Binding a pyridoxamine 5'-phosphate oxidase family protein with a helical minibinder

The target is a pyridoxamine 5'-phosphate oxidase family protein from Actinomycetes, possibly a single domain of it. Its site spans strands, helices and loops, with aromatic residues (W, F) lying among charged ones. All structures and changes in binding described here are predictions, and none is a measurement.

Target sequence: MATWTMKQLAAKMRGLDMAMLSTHTSRGHIASRPMSNNGEVDYDGSSHYFTWAESRMAKDIERDAKVSIEFQHGTGGDFLFVQVQGTAQLLTSKNAMKDHWHAELDRWFTDGLDTEGLVMIRVDASRISYWSADGDGQITP

The starting binder, of 77 residues, is the first lead: MSEEGLTLEELKERVREKMKELRKAVKEYNKKQGDNEEVLDLFDFAQSLLFNAKDSKEARRAFSELIEAMIEYIKER

The two are predicted to dock like this:
Amino acid sequence: MATWTMKQLAAKMRGLDMAMLSTHTSRGHIASRPMSNNGEVDYDGSSHYFTWAESRMAKDIERDAKVSIEFQHGTGGDFLFVQVQGTAQLLTSKNAMKDHWHAELDRWFTDGLDTEGLVMIRVDASRISYWSADGDGQITP
Amino acid sequence: MSEEGLTLEELKERVREKMKELRKAVKEYNKKQGDNEEVLDLFDFAQSLLFNAKDSKEARRAFSELIEAMIEYIKER
């Protein structure tokens, strides 16, 4: 099977809610935590997450912007693993954040975009690897 | 005073208030002691729980109690 296009990858990824975001710690290790991408946006090579400036992930990214994102699911002999190697940016502009704000976030960030210490993490993929029942490949978006 | 009589929405608000207190405790710790890997791990864990916890009164009470324990731990370090 030929290497997937970004559109084919996005179709396979549709409906995935959870990913692991991995960052570099100050001691040279990797810290990872689950993050929701809300599952409603077709993947186009960029991911957006919200956190507070005091979080480990925000502190780690300030120090070292290289990150990875891992997606996974497997059902009925149809499995998918995706690893994204990317570069993260911390964004605090309300204009930058409003296009990626989801109503579910109001449950956690009650002041919305006006939340004190709110930061958006934007990850732009530089290399994507996938493993699936239909084959393996890499994409440079 | 007691959380037994609170609605789910009131318990959610309590959790959000506890998260603000945790954030403040982390800020105060980092200002005084510098960034600490263990303290940063606690905050990441709390945020992950906040975003992935089920919407039930029992889960929200448990999460609120856990956050309080984290705050006490950070303040006593």
């Amino acid at each position: 099977m030929a290497t997937w296009t970004m559109k084919q990858l996005a179709a396979k990824m549709r409906g995935l809610d959870m990913a692991m975001l991995s960052t570099h710690t100050s001691r040279g290790h990797i810290a990872s935590r689950p993050m929701s991408n809300n599952g409603e946006v077709d993947y186009d090579g960029s991911s957006h997450y919200f956190t507070w400036a005091e979080s480990r992930m925000a502190k780690d990214i300030e120090r070292d912007a290289k990150v990875s994102i891992e997606f996974q699911h497997g059902t009925g002999g149809d499995f998918l693993f995706v690893q994204v190697q990317g570069t993260a940016q911390l964004l605090t502009s309300k204009n930058a954040m409003k296009d990626h704000w989801h109503a579910e976030l109001d449950r956690w960030f009650t002041d919305g975009l006006d939340t004190e210490g709110l930061v958006m993490i934007r990850v732009d993929a530089s290399r994507i690897s996938y493993w699936s029942a239909d084959g393996d490949g890499q994409i440079t978006p | 005073m007691s959380e037994e009589g609170l609605t789910l929405e009131e318990l959610k608000e309590r959790v959000r208030e506890k998260m603000k207190e945790l954030r403040k405790a982390v800020k105060e710790y980092n200002k005084k002691q510098g960034d600490n890997e263990e303290v940063l791990d606690l905050f990441d864990f709390a945020q992950s729980l906040l975003f992935n916890a089920k919407d039930s009164k029992e889960a929200r009470r448990a999460f609120s109690e856990l956050i309080e324990a984290m705050i006490e731990y950070i303040k006593e370090r």

The first candidate is E37D. Binder E37, in helix 2, hydrogen-bonds to target S26, lies against R27 and forms a salt bridge with R56. Introducing E37D leaves the predicted affinity about unchanged, and the lead stays. The shorter acid loses S26 and R27 but keeps R56, which may suffice here.

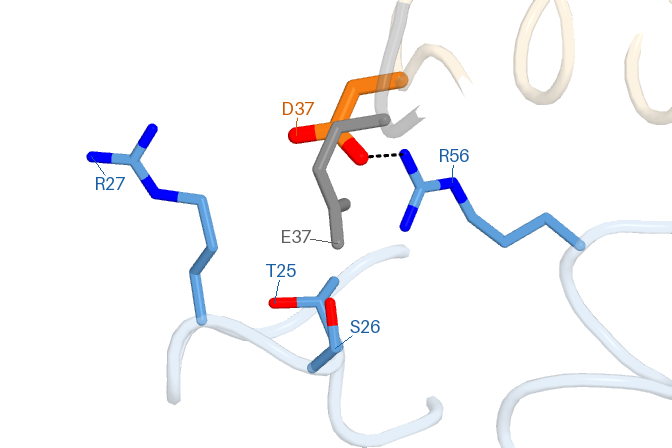
E37D beside target S26, R27 and R56, with the old side chain gray, the new one orange and the target's residues blue. These views use one predicted model apiece and draw its polar contacts as dashes; the text goes by what most predictions agree on, which may be fewer bonds.

Next come R16Q, R23A, K27G and R60Q. Binder R16 touches target T110, R23 lies on W52 and pairs with E54, K27 also meets E54, and R60 grazes W108. Against the current lead, this variant is predicted to bind more weakly. It has no reliable placement, perhaps because helix 1 loses positive charges that complement target E54.

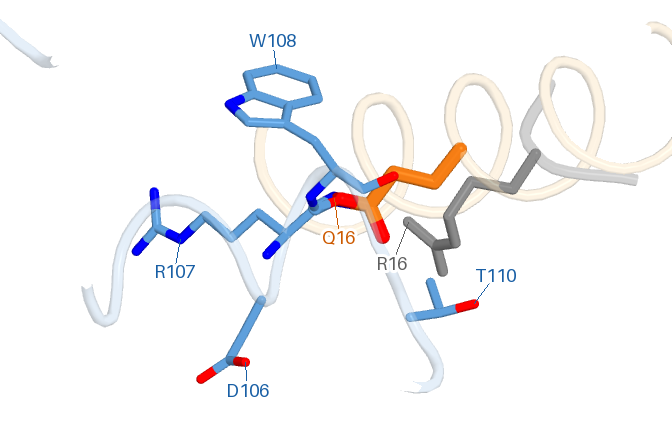
R16Q near target R107, W108 and T110.

D35T, E37A, D41S and R60D follow. Binder E37 and D41 both pair with target R56, while D35 brushes K59 and R60 brushes W108. The set is predicted to underperform the current lead by far. Its position on the target is uncertain, and stripping acids from around target R56 is a plausible cause.

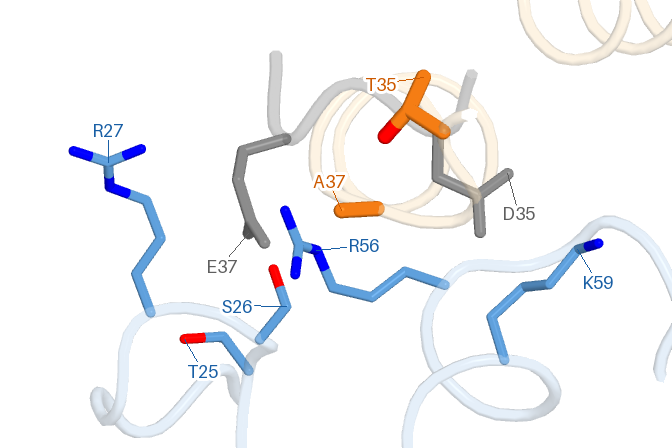
E37A and D35T, overlaid on the earlier design's pose, near target S26, R56 and K59.

Another candidate combines R16H, D35E, S48W and F51E. Binder F51 rests on target W108 and F109, R16 meets T110, and D35 and S48 lightly touch K59 and P34, respectively. In predicted binding, this is a large step backward. No clear binding mode emerges. A charge against aromatic rings could be costly, as could a bulky tryptophan beside target P34.

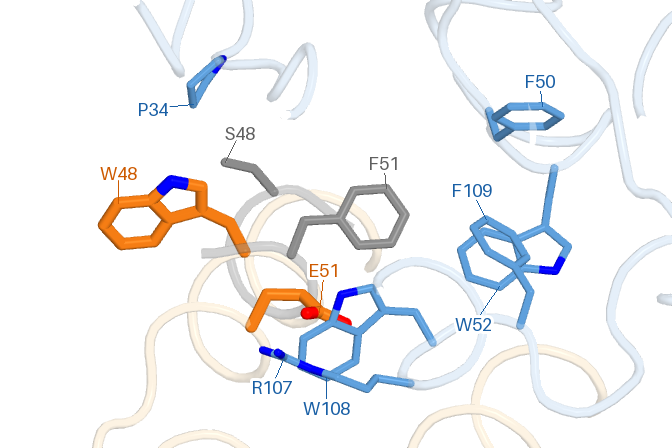
F51E and S48W, overlaid on the earlier design's pose, near target P34, W108 and F109.

K27N, E37R, D41S and D44E alter charged positions. Binder K27 touches target E54, E37 and D41 pair with R56, and D44 bridges to R33 and bonds to the R56 backbone. Introducing them sharply decreases predicted affinity. The complex is poorly defined, possibly because an arginine replaces an acid facing target R56.

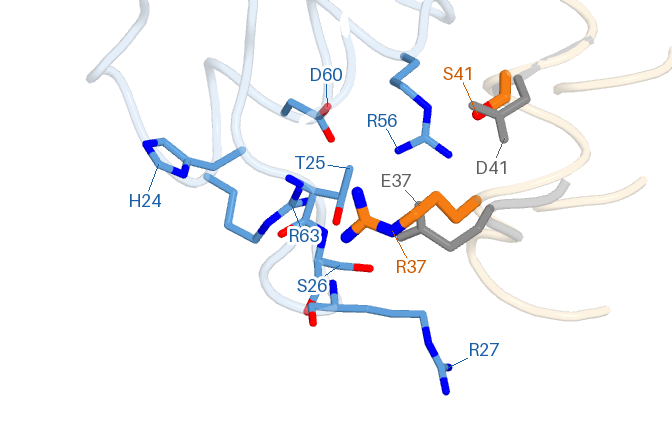
E37R and D41S, overlaid on the earlier design's pose, near target S26, R27 and R56.

L40Y, D44R, F51V and N52Y all fall in helix 2. Binder L40 lies on target R56 and K59, D44 pairs with R33, F51 covers W108 and F109, and N52 skims M18 and P34. The variant is expected to bind far more weakly than the current lead. It cannot be placed with confidence. Repulsion from target R33 and lost aromatic packing may both contribute.

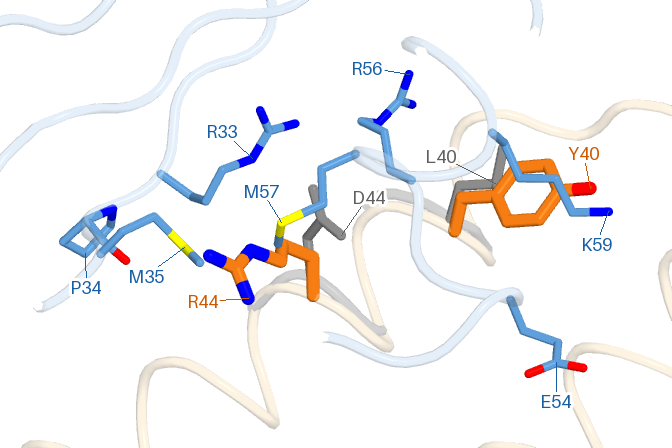
D44R and L40Y, overlaid on the earlier design's pose, near target R33, R56 and K59.

The next set is D35N, L50Q, N52V and D55E. Binder L50 sits against target W52 and W108, D55 pairs with R107, and D35 and N52 make only glancing contact. In the prediction, it falls far short of the current lead. Its docking is unresolved, though a polar glutamine seems a poor partner for the tryptophans.

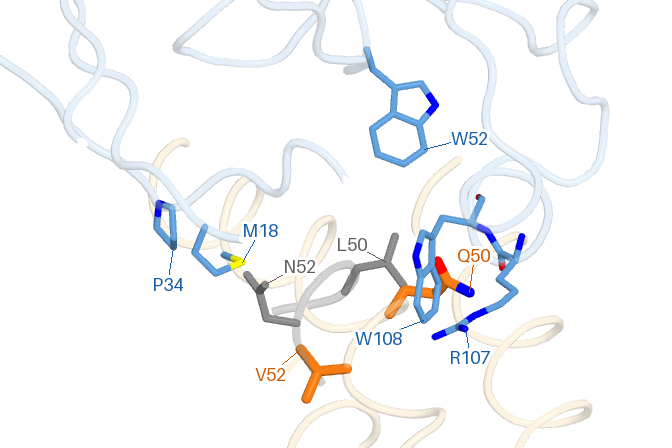
L50Q and N52V, overlaid on the earlier design's pose, near target P34, W52 and W108.

M70I changes a binder residue in helix 3 that has no persistent contact with the target. For predicted binding, it is a large improvement, and it becomes the current lead. I70 also stays off the target, while binder V26 gains contact with target E54 and R16 loosens from T110. These shifts do not explain the gain, which may arise from packing within the binder.

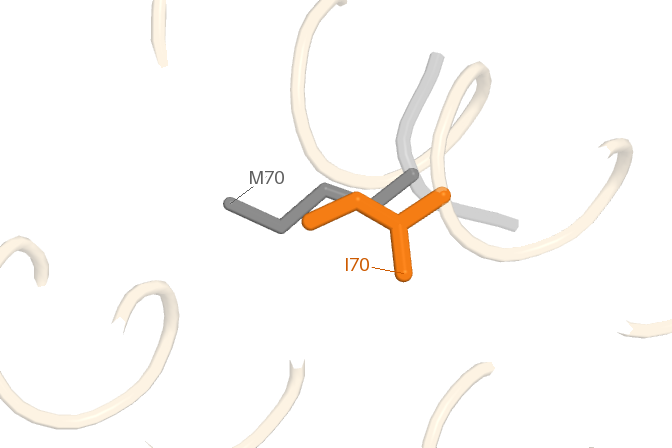
M70I, with no target residue close enough to be drawn.

K20H, V26H, F43Q and R60Q are tried on this new lead. Binder F43 lies across target W52, E54 and S55, V26 meets E54, K20 grazes T110, and R60 sits near the like-charged R107. Introducing the set greatly lowers predicted affinity. No dependable arrangement appears, and losing the ring at binder position 43 is one possible reason.

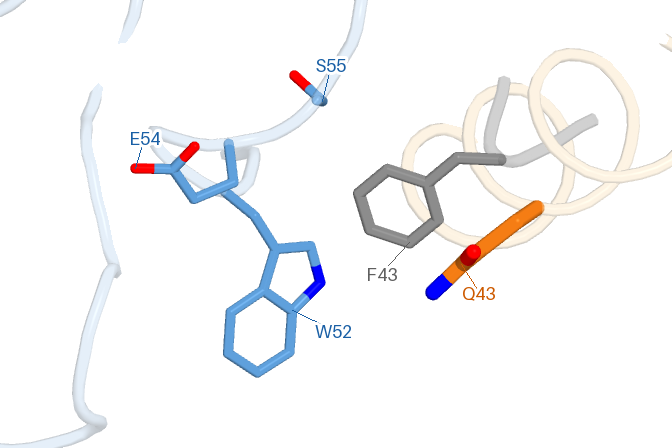
F43Q beside target W52, E54 and S55.

F51M replaces the binder ring that, in the current lead, touches target W52, W108 and F109. The variant is predicted to bind far more weakly. Methionine still reaches W108 and F109 but loses W52, and contacts regained by binder R16 and D44 do not compensate. A flat, rigid ring probably fits this aromatic cluster better than a flexible chain.

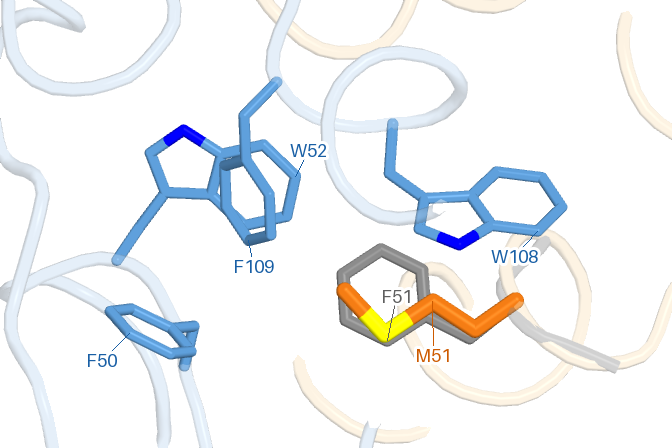
F51M among target W52, W108 and F109.

R16E, V26L, L40A and D44S come next. Binder R16 skims target R107 and T110, V26 touches E54, L40 rests on R56 and K59, and D44 pairs with R33. This set is computed to trail the current lead by a wide margin. Its placement is uncertain, but serine cannot supply the salt bridge to target R33, which may matter.

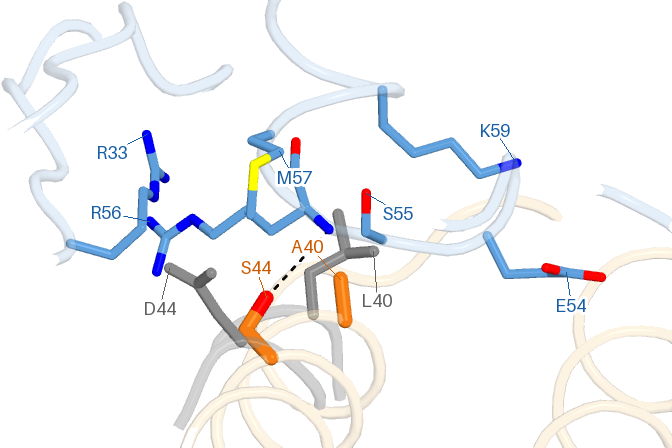
D44S and L40A near target R33, R56 and K59.

Another candidate carries R16Q, R23Y, Q47R and D55F. Binder R23 pairs with target E54, Q47 hydrogen-bonds to T51, D55 pairs with R107, and R16 lightly touches R107 and T110. In predicted binding, it is a major setback. Binder Q16 bonds to the target R107 backbone, Y23 spreads over W52, E54, E116 and G117, R47 lies on M35, W52 and M57, and F55 makes no lasting contact. The lost salt bridges and T51 bond apparently outweigh this packing and the new polar contacts elsewhere.

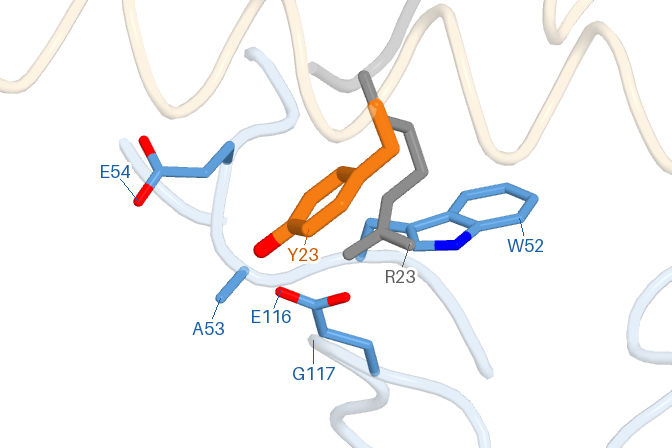
R23Y beside target W52, E54, E116 and G117.

K27F, E37I, Q47E and L50E follow. Binder K27 pairs with target E116, E37 engages S26 and R56, Q47 bonds to T51, and L50 touches W108. Introducing them causes a large fall in predicted affinity. No convincing complex forms in the model, perhaps because hydrophobic groups replace paired charges while an acid is set against target W108.

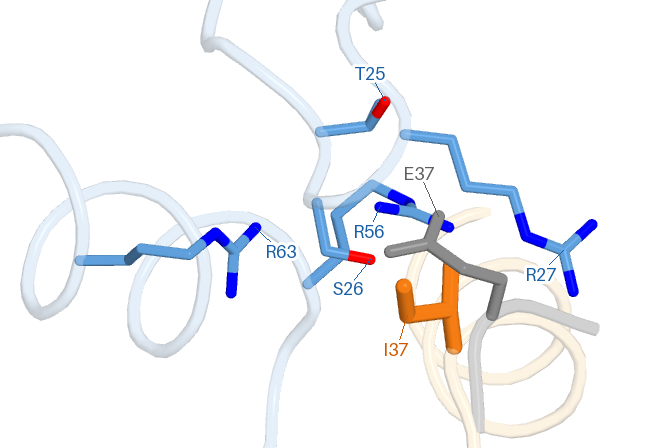
E37I, overlaid on the earlier design's pose, near target S26, R27 and R56.

E37D now returns, on the lead carrying M70I, where binder E37 still engages target S26, R27 and R56. This variant is predicted to bind far more weakly than the current lead. D37 pairs with target R27 and R56 but loses S26, and binder V26 leaves target E54. Losing S26 was tolerated earlier, so the contacts give no full explanation, and the effect seems to depend on the rest of the binder.

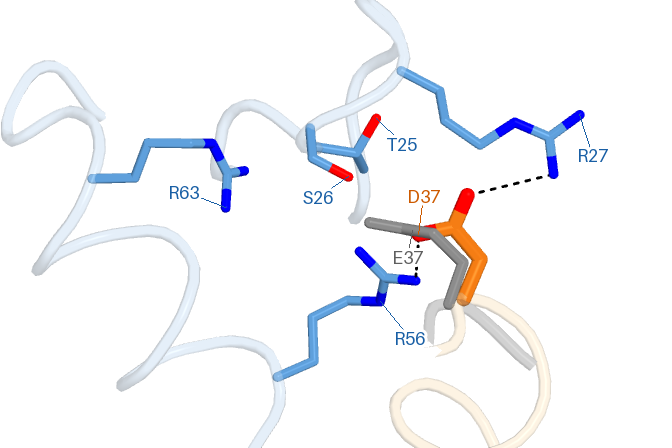
E37D beside target S26, R27 and R56.

L40Y is then tried alone, replacing the binder leucine that lies on target R56 and K59. It is predicted to underperform the current lead greatly. The binder has no well-defined position, suggesting that tyrosine is too bulky for this spot.

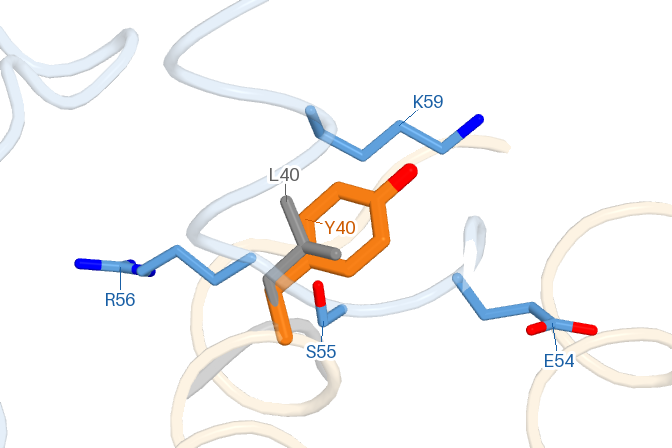
L40Y near target R56 and K59.

M19F, L40G, N52F and R60F form another set. Binder M19 touches target W52, L40 lies on R56 and K59, N52 skims M18 and P34, and R60 sits near R107. In predicted binding, this is an improvement, and the whole set is carried forward. Binder F19 keeps target W52, G40 only grazes R56, and F52 covers M18, P34, M35 and S36. Binder F60, V15 and R16 now reach target W108. Broader nonpolar contact and relief of charge repulsion probably help, though no mutation can be credited alone.

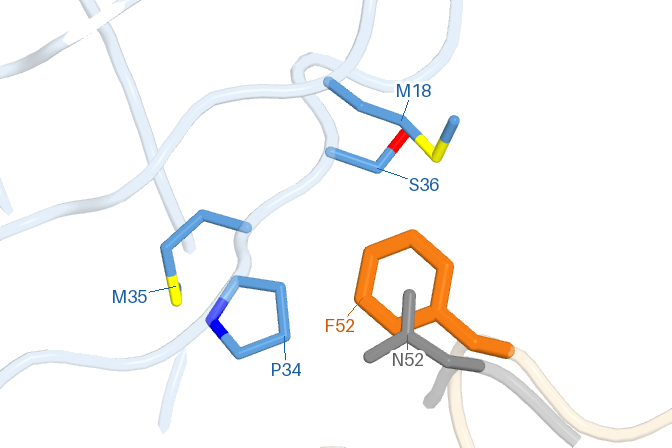
N52F against target M18, P34, M35 and S36.

K12M, N30R, S48T and L50M are made on that lead. Binder K12 lies near the like-charged target R107, N30 brushes K59, S48 touches P34, and L50 meets W108. Introducing them increases predicted affinity, and they are kept. Binder M12 lies on target W108, R30 bonds to the E54 backbone, T48 retains P34, and M50 spans W52 and W108. Binder K27 gains a salt bridge to target E54, while D35 loses one to K59. The shared gain may reflect better coverage of the tryptophans and less repulsion.

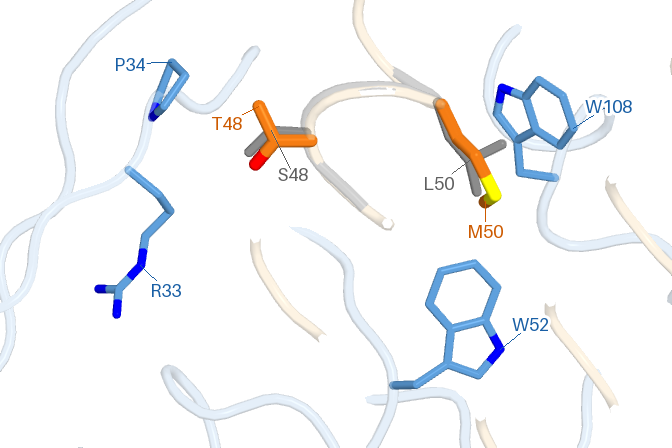
L50M and S48T near target P34, W52 and W108.

The best design overall carries K12M, M19F, N30R, L40G, S48T, L50M, N52F, R60F and M70I. It is predicted to bind far better than the start, with a confidently modelled interface.

Final sequence: MSEEGLTLEELMERVREKFKELRKAVKEYRKKQGDNEEVGDLFDFAQTLMFFAKDSKEAFRAFSELIEAIIEYIKER

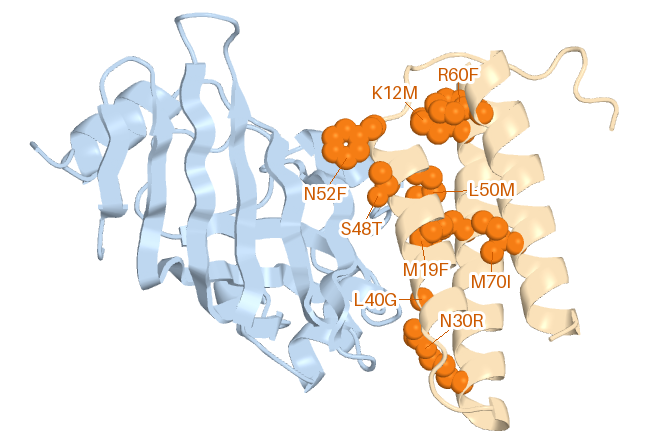
The whole final complex, with the target pale blue, the binder pale orange and the side chains that differ from the start as orange spheres.

The predictions favor a binder that covers target W52, W108 and F109 with nonpolar side chains: phenylalanine at binder positions 19, 43, 51 and 60, and methionine at 12 and 50. Another phenylalanine at 52 suits the strand surface around target P34. Among these, only the preference at 51 is tested in isolation. Away from the interface, isoleucine is favored at binder position 70.

Around this core, the predictions favor complementary polar groups. Binder E37 and D41 face target R56, D44 faces R33, and D55 faces R107. Binder R23 and K27 meet target E54 and E116, and Q47 bonds to T51. They disfavor tyrosine at binder position 40, methionine at 51 and, once I70 is present, aspartate at 37. Less certainly, since these changes come in groups, they disfavor breaking the salt bridges or putting polar side chains at 43, 50 and 51.